# Reshaping a nanobody against acylphosphatase

A glutamate stands out on a helix of bacterial acylphosphatase, a charged landmark beside a nonpolar patch and a neighbouring β-strand. This is the site our nanobody covers. All structures and outcomes here are model predictions, plausible but never measured.

Target sequence: MERLAVRFTGLVQGVGFRMTAQAVAKDLRLTGWVRNEADGSVLMHVQGPPEVLARCLEQIPRKTFGRVDNAQSSPLPVERDETGFEIRH

Starting binder: QVQLVETGGGLVQAGGSLRLSCAASGRLFGLLPVAWFRQAPGTEREFVALISFLGRTNYADSVKGRFVISRDNDKNMAYLQMNSLKSEDTAIYYCGASNSWERDGYGNADQYDYWGQGTQVTVSS

Folding the sequences together gives this model.
Amino acid sequence: MERLAVRFTGLVQGVGFRMTAQAVAKDLRLTGWVRNEADGSVLMHVQGPPEVLARCLEQIPRKTFGRVDNAQSSPLPVERDETGFEIRH
Amino acid sequence: QVQLVETGGGLVQAGGSLRLSCAASGRLFGLLPVAWFRQAPGTEREFVALISFLGRTNYADSVKGRFVISRDNDKNMAYLQMNSLKSEDTAIYYCGASNSWERDGYGNADQYDYWGQGTQVTVSS
């Protein structure tokens, strides 16, 4: 069980990106949240098994109607008892 | 952090084969794209091959069909199988890994955060 912060840049706001991220994460049974940032990027916190996280990071850029130019990841402490994957505002 | 160590280099005759290994430390190595670059004297590091988290690969045109990149995340290893070696393949080979994924920038050495010390490959005619 691992947790990542992932910052997506590119054409990622105003294109349904957060809904795409949520759909991918829910399909993979991952927990966390995704939020638009003031600088135009999208920040995602996502938690699950490492191999499933890898699938998530591969699928989101492929399924978005926007365009991901960069995805920067870093580790986070695991959140106990987290359920669901939310879009935050 | 990730530490990388390359092994498997050496002297080989043209037409021969070598397998390079990249041993990694760090519990999140399996979540990082891994690439091989090479550098001949007097040149910049040249992209050779990339493998993604799920095993998807990209190759430089100069090595397509001859080189195969692979990884074993359970062992924290990446590999470069080099077949049909040519004298122009002579270089120091480096494995690199990145905390970030770039759609179009994977061939740029500046996009990689971690590097090994390199292993020499020498192809004699």
């Amino acid at each position: 069980m691992e947790r990542l912060a992932v910052r997506f840049t590119g054409l990622v706001q105003g294109v349904g990106f957060r809904m795409t991220a949520q759909a991918v994460a829910k399909d993979l049974r991952l927990t966390g949240w995704v939020r638009n940032e003031a600088d135009g990027s999208v920040l995602m916190h996502v938690q699950g098994p490492p191999e499933v996280l890898a699938r998530c990071l591969e699928q989101i850029p492929r399924k978005t109607f926007g365009r991901v130019d960069n995805a920067q990841s870093s580790p986070l402490p695991v959140e106990r008892d987290e359920t669901g994957f939310e879009i935050r505002h | 952090q990730v530490q990388l160590v390359e092994t498997g280099g050496g002297l080989v005759q043209a037409g021969g084969s070598l397998r390079l290994s990249c041993a990694a430390s760090g519990r999140l190595f399996g979540l990082l794209p891994v690439a091989w670059f090479r550098q001949a004297p007097g040149t910049e590091r040249e992209f050779v091959a990339l493998i993604s988290f799920l095993g998807r690969t990209n190759y430089a045109d100069s090595v397509k069909g001859r080189f195969v990149i692979s990884r074993d995340n359970d062992k924290n290893m990446a590999y470069l199988q080099m077949n049909s070696l040519k004298s122009e393949d002579t270089a120091i080979y480096y494995c690199g890994a990145s905390n970030s994924w770039e759609r179009d920038g994977y061939g740029n050495a500046d996009q990689y955060d971690y590097w090994g010390q390199g292993t020499q490959v020498t192809v004699s005619s």

The binder's CDR2 loop meets that glutamate, target E58. CDR1 reaches the nonpolar patch around target L4 and L53, while CDR3 runs along the target strand from D69 to S73. Each variant is built from the parent, the best design so far, and edits always name binder residues.

## 1. F53→M + S100→L

Against the target, the F53→M + S100→L variant is predicted to perform on par with the parent. In CDR2, methionine gives up phenylalanine's contacts with target A54 and L57. In CDR3, leucine keeps serine's contact with target Q72 and adds N70. Loss and gain may offset each other, and neither edit is kept.

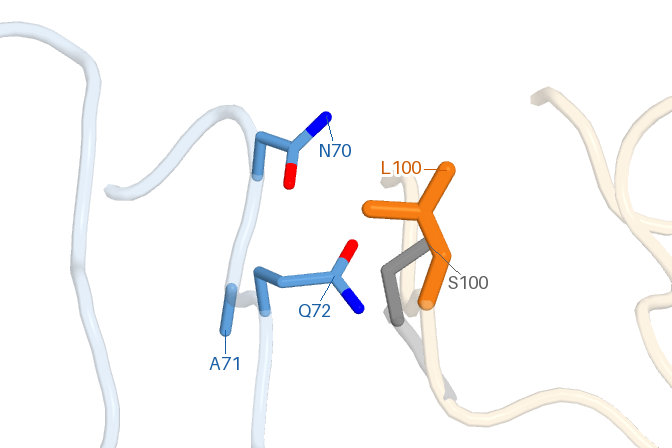
S100→L beside target N70, A71 and Q72, with the old side chain gray, the new one orange and target residues blue. The close-ups each come from a single predicted structure, whose polar contacts are dashed; the text goes by what most predictions agree on, which may be fewer bonds.

## 2. R56→K

Against the parent, R56→K likely loses on binding. The CDR2 arginine forms a salt bridge with target E58, despite lying near the target's positive R62. Lysine preserves the charge, but this variant cannot be placed reliably, so the cause remains open. R56 stays.

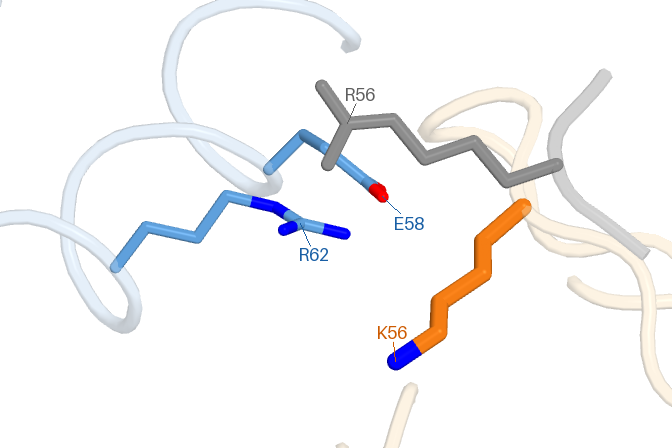
R56→K, overlaid on the parent's pose, near target E58 and R62.

## 3. E102→M

Following E102→M, the binder is expected to hold the target far more tightly. The CDR3 glutamate hydrogen-bonds to target N70, whereas methionine only grazes D69 and N70. Contacts alone do not explain the gain, though removing a negative charge near target D69 may help. This variant becomes the parent.

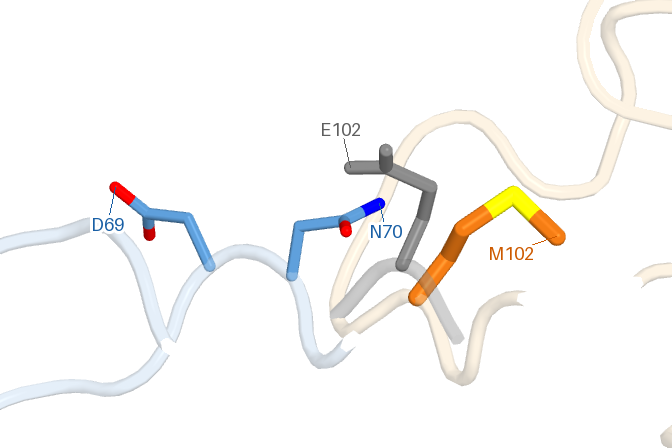
E102→M next to target D69 and N70.

## 4. N99→Y + W101→L

Following N99→Y + W101→L, the modelled complex is far less stable. In the parent, these CDR3 residues make backbone hydrogen bonds with target S73 and A71, and the tryptophan rests against target P61 and V68. The variant's placement is uncertain, and this pair alone cannot show which edit is responsible. Both are dropped.

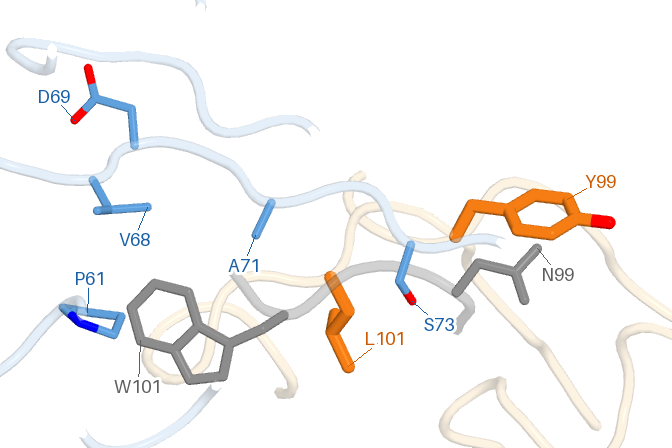
N99→Y + W101→L with target P61, V68, A71 and S73.

## 5. W101→Y

For binding, W101→Y is predicted to be strongly detrimental. Tyrosine retains the backbone bond to target A71 and leans on that residue, but loses target P61 and V68. Tryptophan's larger double ring probably spans a nonpolar surface that a single ring cannot. W101 remains.

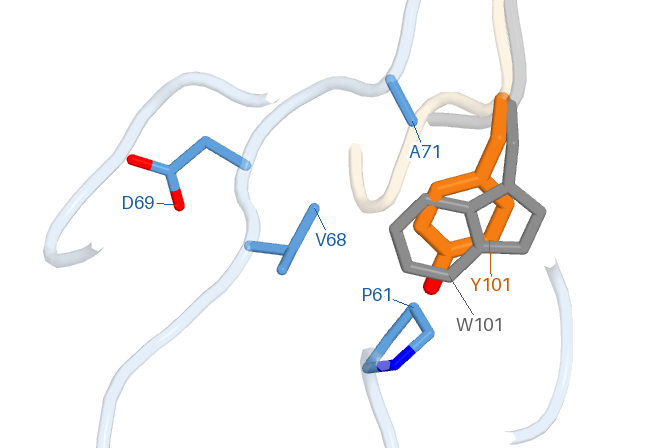
W101→Y among target P61, V68, D69 and A71.

## 6. N99→Y

N99→Y weakens computed binding. The backbone bond with target S73 survives, and the ring adds packing against target S73 and P75. These contacts do not account for the loss, a reminder that touching more surface need not help. The parent keeps N99.

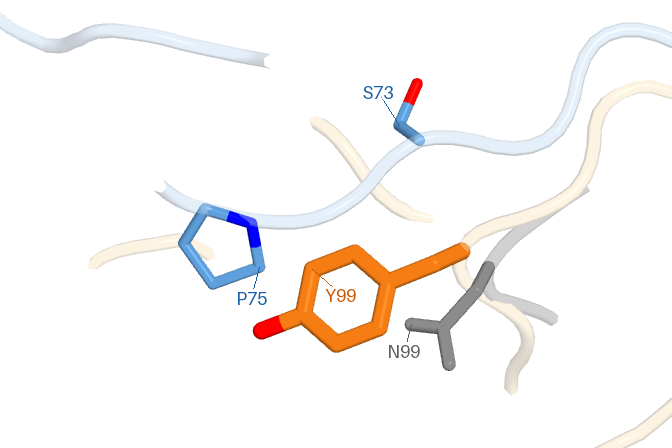
N99→Y alongside target S73 and P75.

## 7. Q111→L

The Q111→L variant is predicted to perform worse than the parent. Neither side chain at this CDR3 position stays in touch with the target, so any effect is presumably indirect, perhaps through loop shape. The edit is discarded.

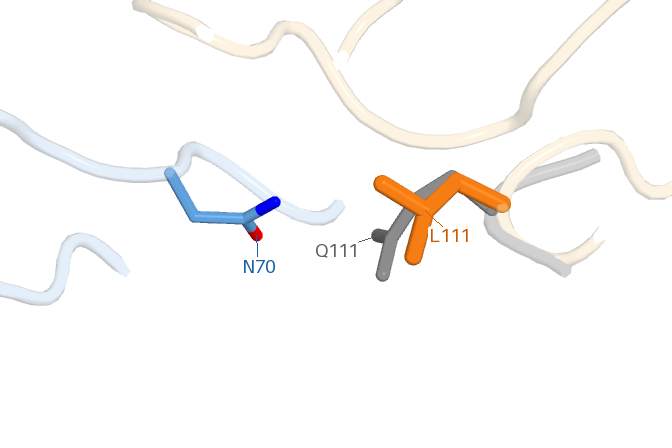
Q111→L shown with target N70.

## 8. F53→R

Against the parent, F53→R likely loses on binding. Arginine still meets target A54 but no longer L57. A flexible, charged side chain appears to be a poor substitute for a ring on this nonpolar part of the helix. The parent is unchanged.

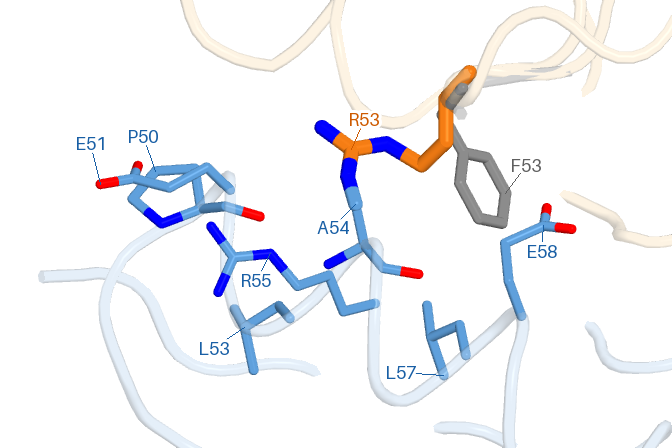
F53→R with target residues including A54, R55, L57 and E58.

## 9. S100→P

Following S100→P, the binder is expected to bind far less tightly. Serine only brushes target N70, A71 and Q72, but its neighbours on both sides pair with the target backbone. Proline restricts backbone angles and may distort that stretch, although no dependable pose is available to confirm it. S100 stays.

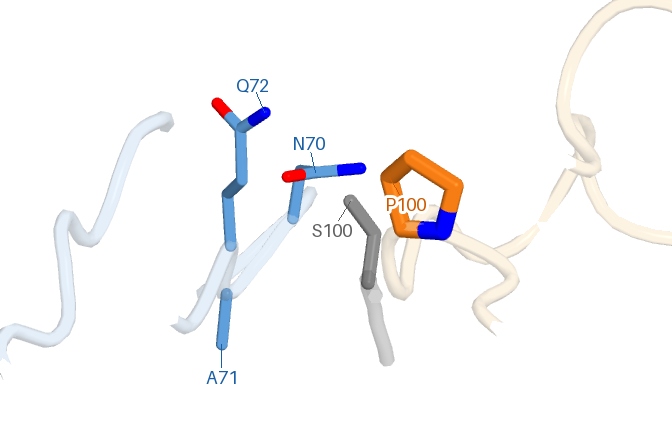
S100→P, overlaid on the parent's pose, beside target N70, A71 and Q72.

## 10. F53→Y

Following F53→Y, the modelled complex is far more stable. Tyrosine lies against target A54 and L57 just as phenylalanine does, so the contacts leave the gain unexplained. Its hydroxyl may suit the polar surroundings while the ring preserves the packing. Y53 is carried forward.

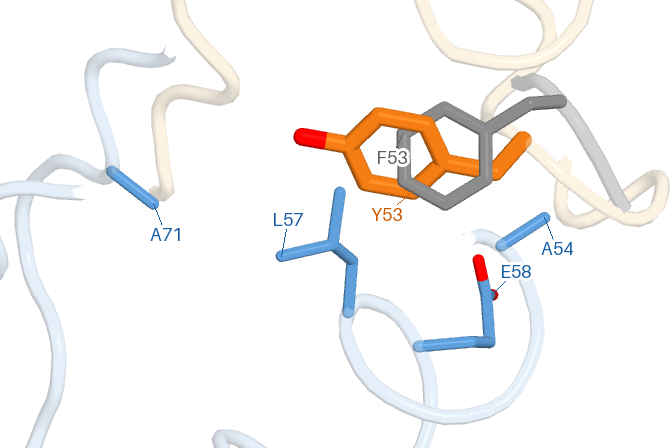
F53→Y with target A54, L57, E58 and A71.

## 11. Y53→N

For binding, Y53→N is predicted to be severely detrimental. Small, polar asparagine loses target A54 and scarcely reaches L57, while binder L28 parts from target P75. The helix face is probably left poorly covered. Y53 is retained.

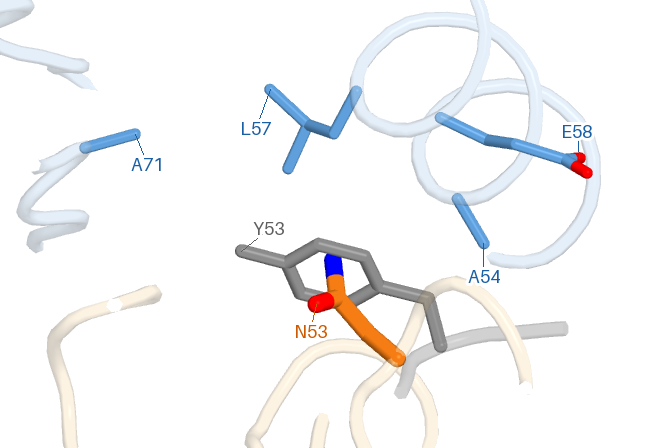
Y53→N facing target A54, L57, E58 and A71.

## 12. L54→H

L54→H weakens computed binding. This CDR2 leucine lies across target A54, R55 and E58, whereas histidine meets only E58. Leucine's branched hydrocarbon likely fits the alanine and the nonpolar stems of the charged residues better than a polar ring does. L54 stays.

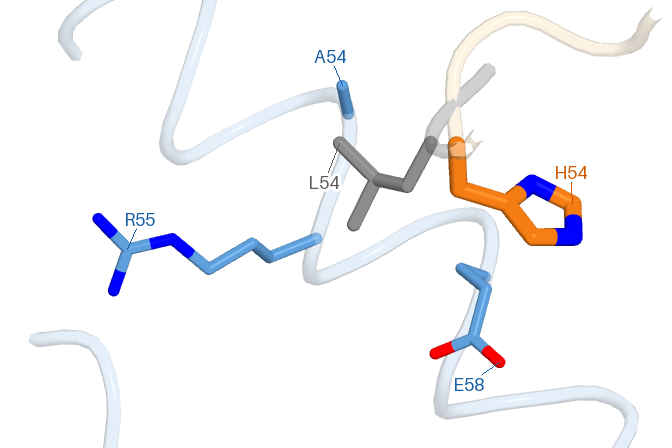
L54→H near target A54, R55 and E58.

## 13. L31→V + N99→W

The L31→V + N99→W variant is predicted to perform better than the parent. In CDR1, valine keeps target L4, L53 and A54 and trades P50 for L57. In CDR3, tryptophan preserves the backbone bond to target S73 and settles against S73 and P75. Meanwhile, target E58 gains a hydrogen bond from the backbone of binder L54 and loses its salt bridge with binder R56.

Neither edit can be credited alone, especially since tyrosine at 99 makes similar contacts yet scores below its parent. Both enter the new parent.

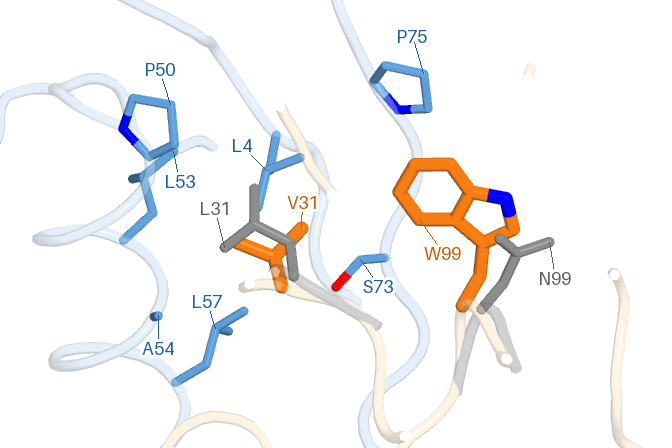
L31→V + N99→W with target L4, P50, L53, A54, L57, S73 and P75.

## 14. G55→A + M102→L

Against the parent, G55→A + M102→L likely ties on binding. In CDR2, alanine's backbone bonds to target E58, but binder S52 loses its own bond there. Leucine sits more firmly against target N70 than methionine does and is likewise uncharged. The changes may simply balance, and neither is adopted.

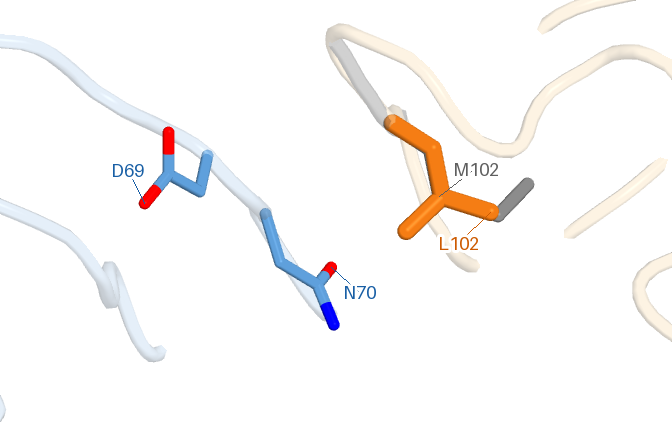
M102→L beside target D69 and N70.

## 15. Y53→I

Following Y53→I, the binder is expected to bind less tightly. Isoleucine touches target A54, L57 and E58, yet the backbone bonds from binder positions 53 and 54 to E58 disappear, and binder L54 leaves target A54. Branching close to the backbone may shift the loop. Y53 remains.

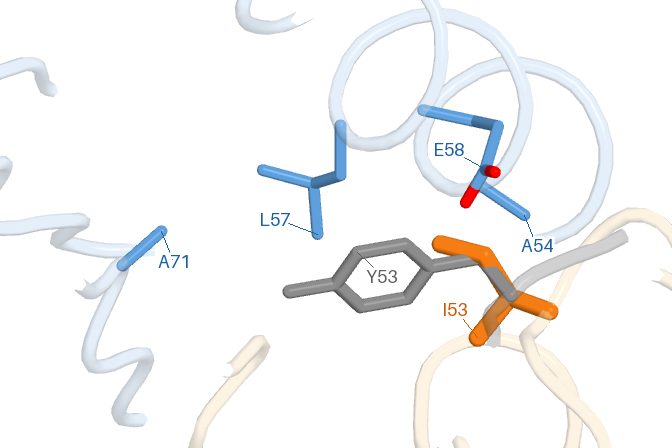
Y53→I among target A54, L57, E58 and A71.

## 16. V31→L + R56→H

Following V31→L + R56→H, the modelled complex is about equally stable. Restoring leucine loses target L57, while histidine hydrogen-bonds to target E58 and R62 without arginine's positive charge beside R62. The edits could be compensating or individually neutral. Neither is kept.

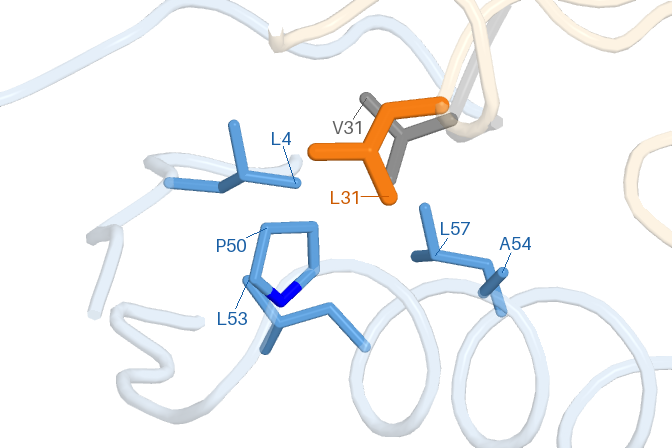
V31→L with target L4, P50, L53, A54 and L57.

## 17. S100→Q

For binding, S100→Q is predicted to be neutral. Where serine makes only glancing contact, glutamine hydrogen-bonds to target N70 and rests on Q72. The cost of ordering a longer polar side chain may cancel the benefit. S100 stays.

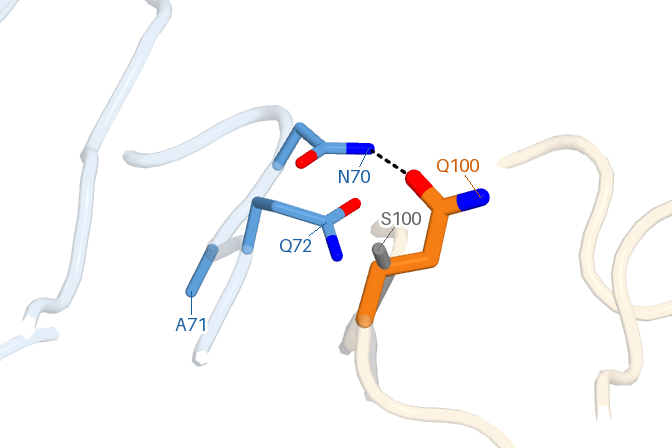
S100→Q next to target N70, A71 and Q72.

## The resulting design

The best design is variant 13, which carries L31→V + F53→Y + N99→W + E102→M. It is predicted to bind far better than the starting nanobody, with a confidently modelled interface.

Final binder: QVQLVETGGGLVQAGGSLRLSCAASGRLFGVLPVAWFRQAPGTEREFVALISYLGRTNYADSVKGRFVISRDNDKNMAYLQMNSLKSEDTAIYYCGASWSWMRDGYGNADQYDYWGQGTQVTVSS

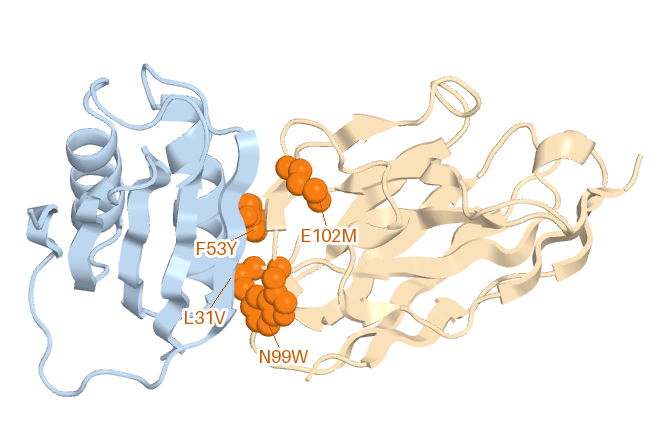
The whole final complex, with the target pale blue, the binder pale orange and side chains that differ from the start as orange spheres.

## What this target wants

On the target helix, the predictions favor tyrosine at binder position 53 over target A54 and L57, with leucine at binder 54. Both offer backbone hydrogen bonds to target E58, which binder S52 also engages. A compact nonpolar residue at binder 31 covers the patch around target L4 and L53.

Along the target strand, they favor backbone pairing through binder positions 99, 101 and 103, with tryptophan at 101 and an uncharged, nonpolar residue such as methionine at 102. Tryptophan at 99 is favored as part of a pair with V31, and position 100 tolerates serine or glutamine. Binder R27 and R103 form salt bridges with target E2 and D69, though no variant tests them.

The predictions argue against proline at binder 100, a smaller side chain at 101 and glutamate at 102. They also disfavor arginine, asparagine or isoleucine at 53, histidine at 54, lysine at 56, tyrosine at 99 and leucine at 111.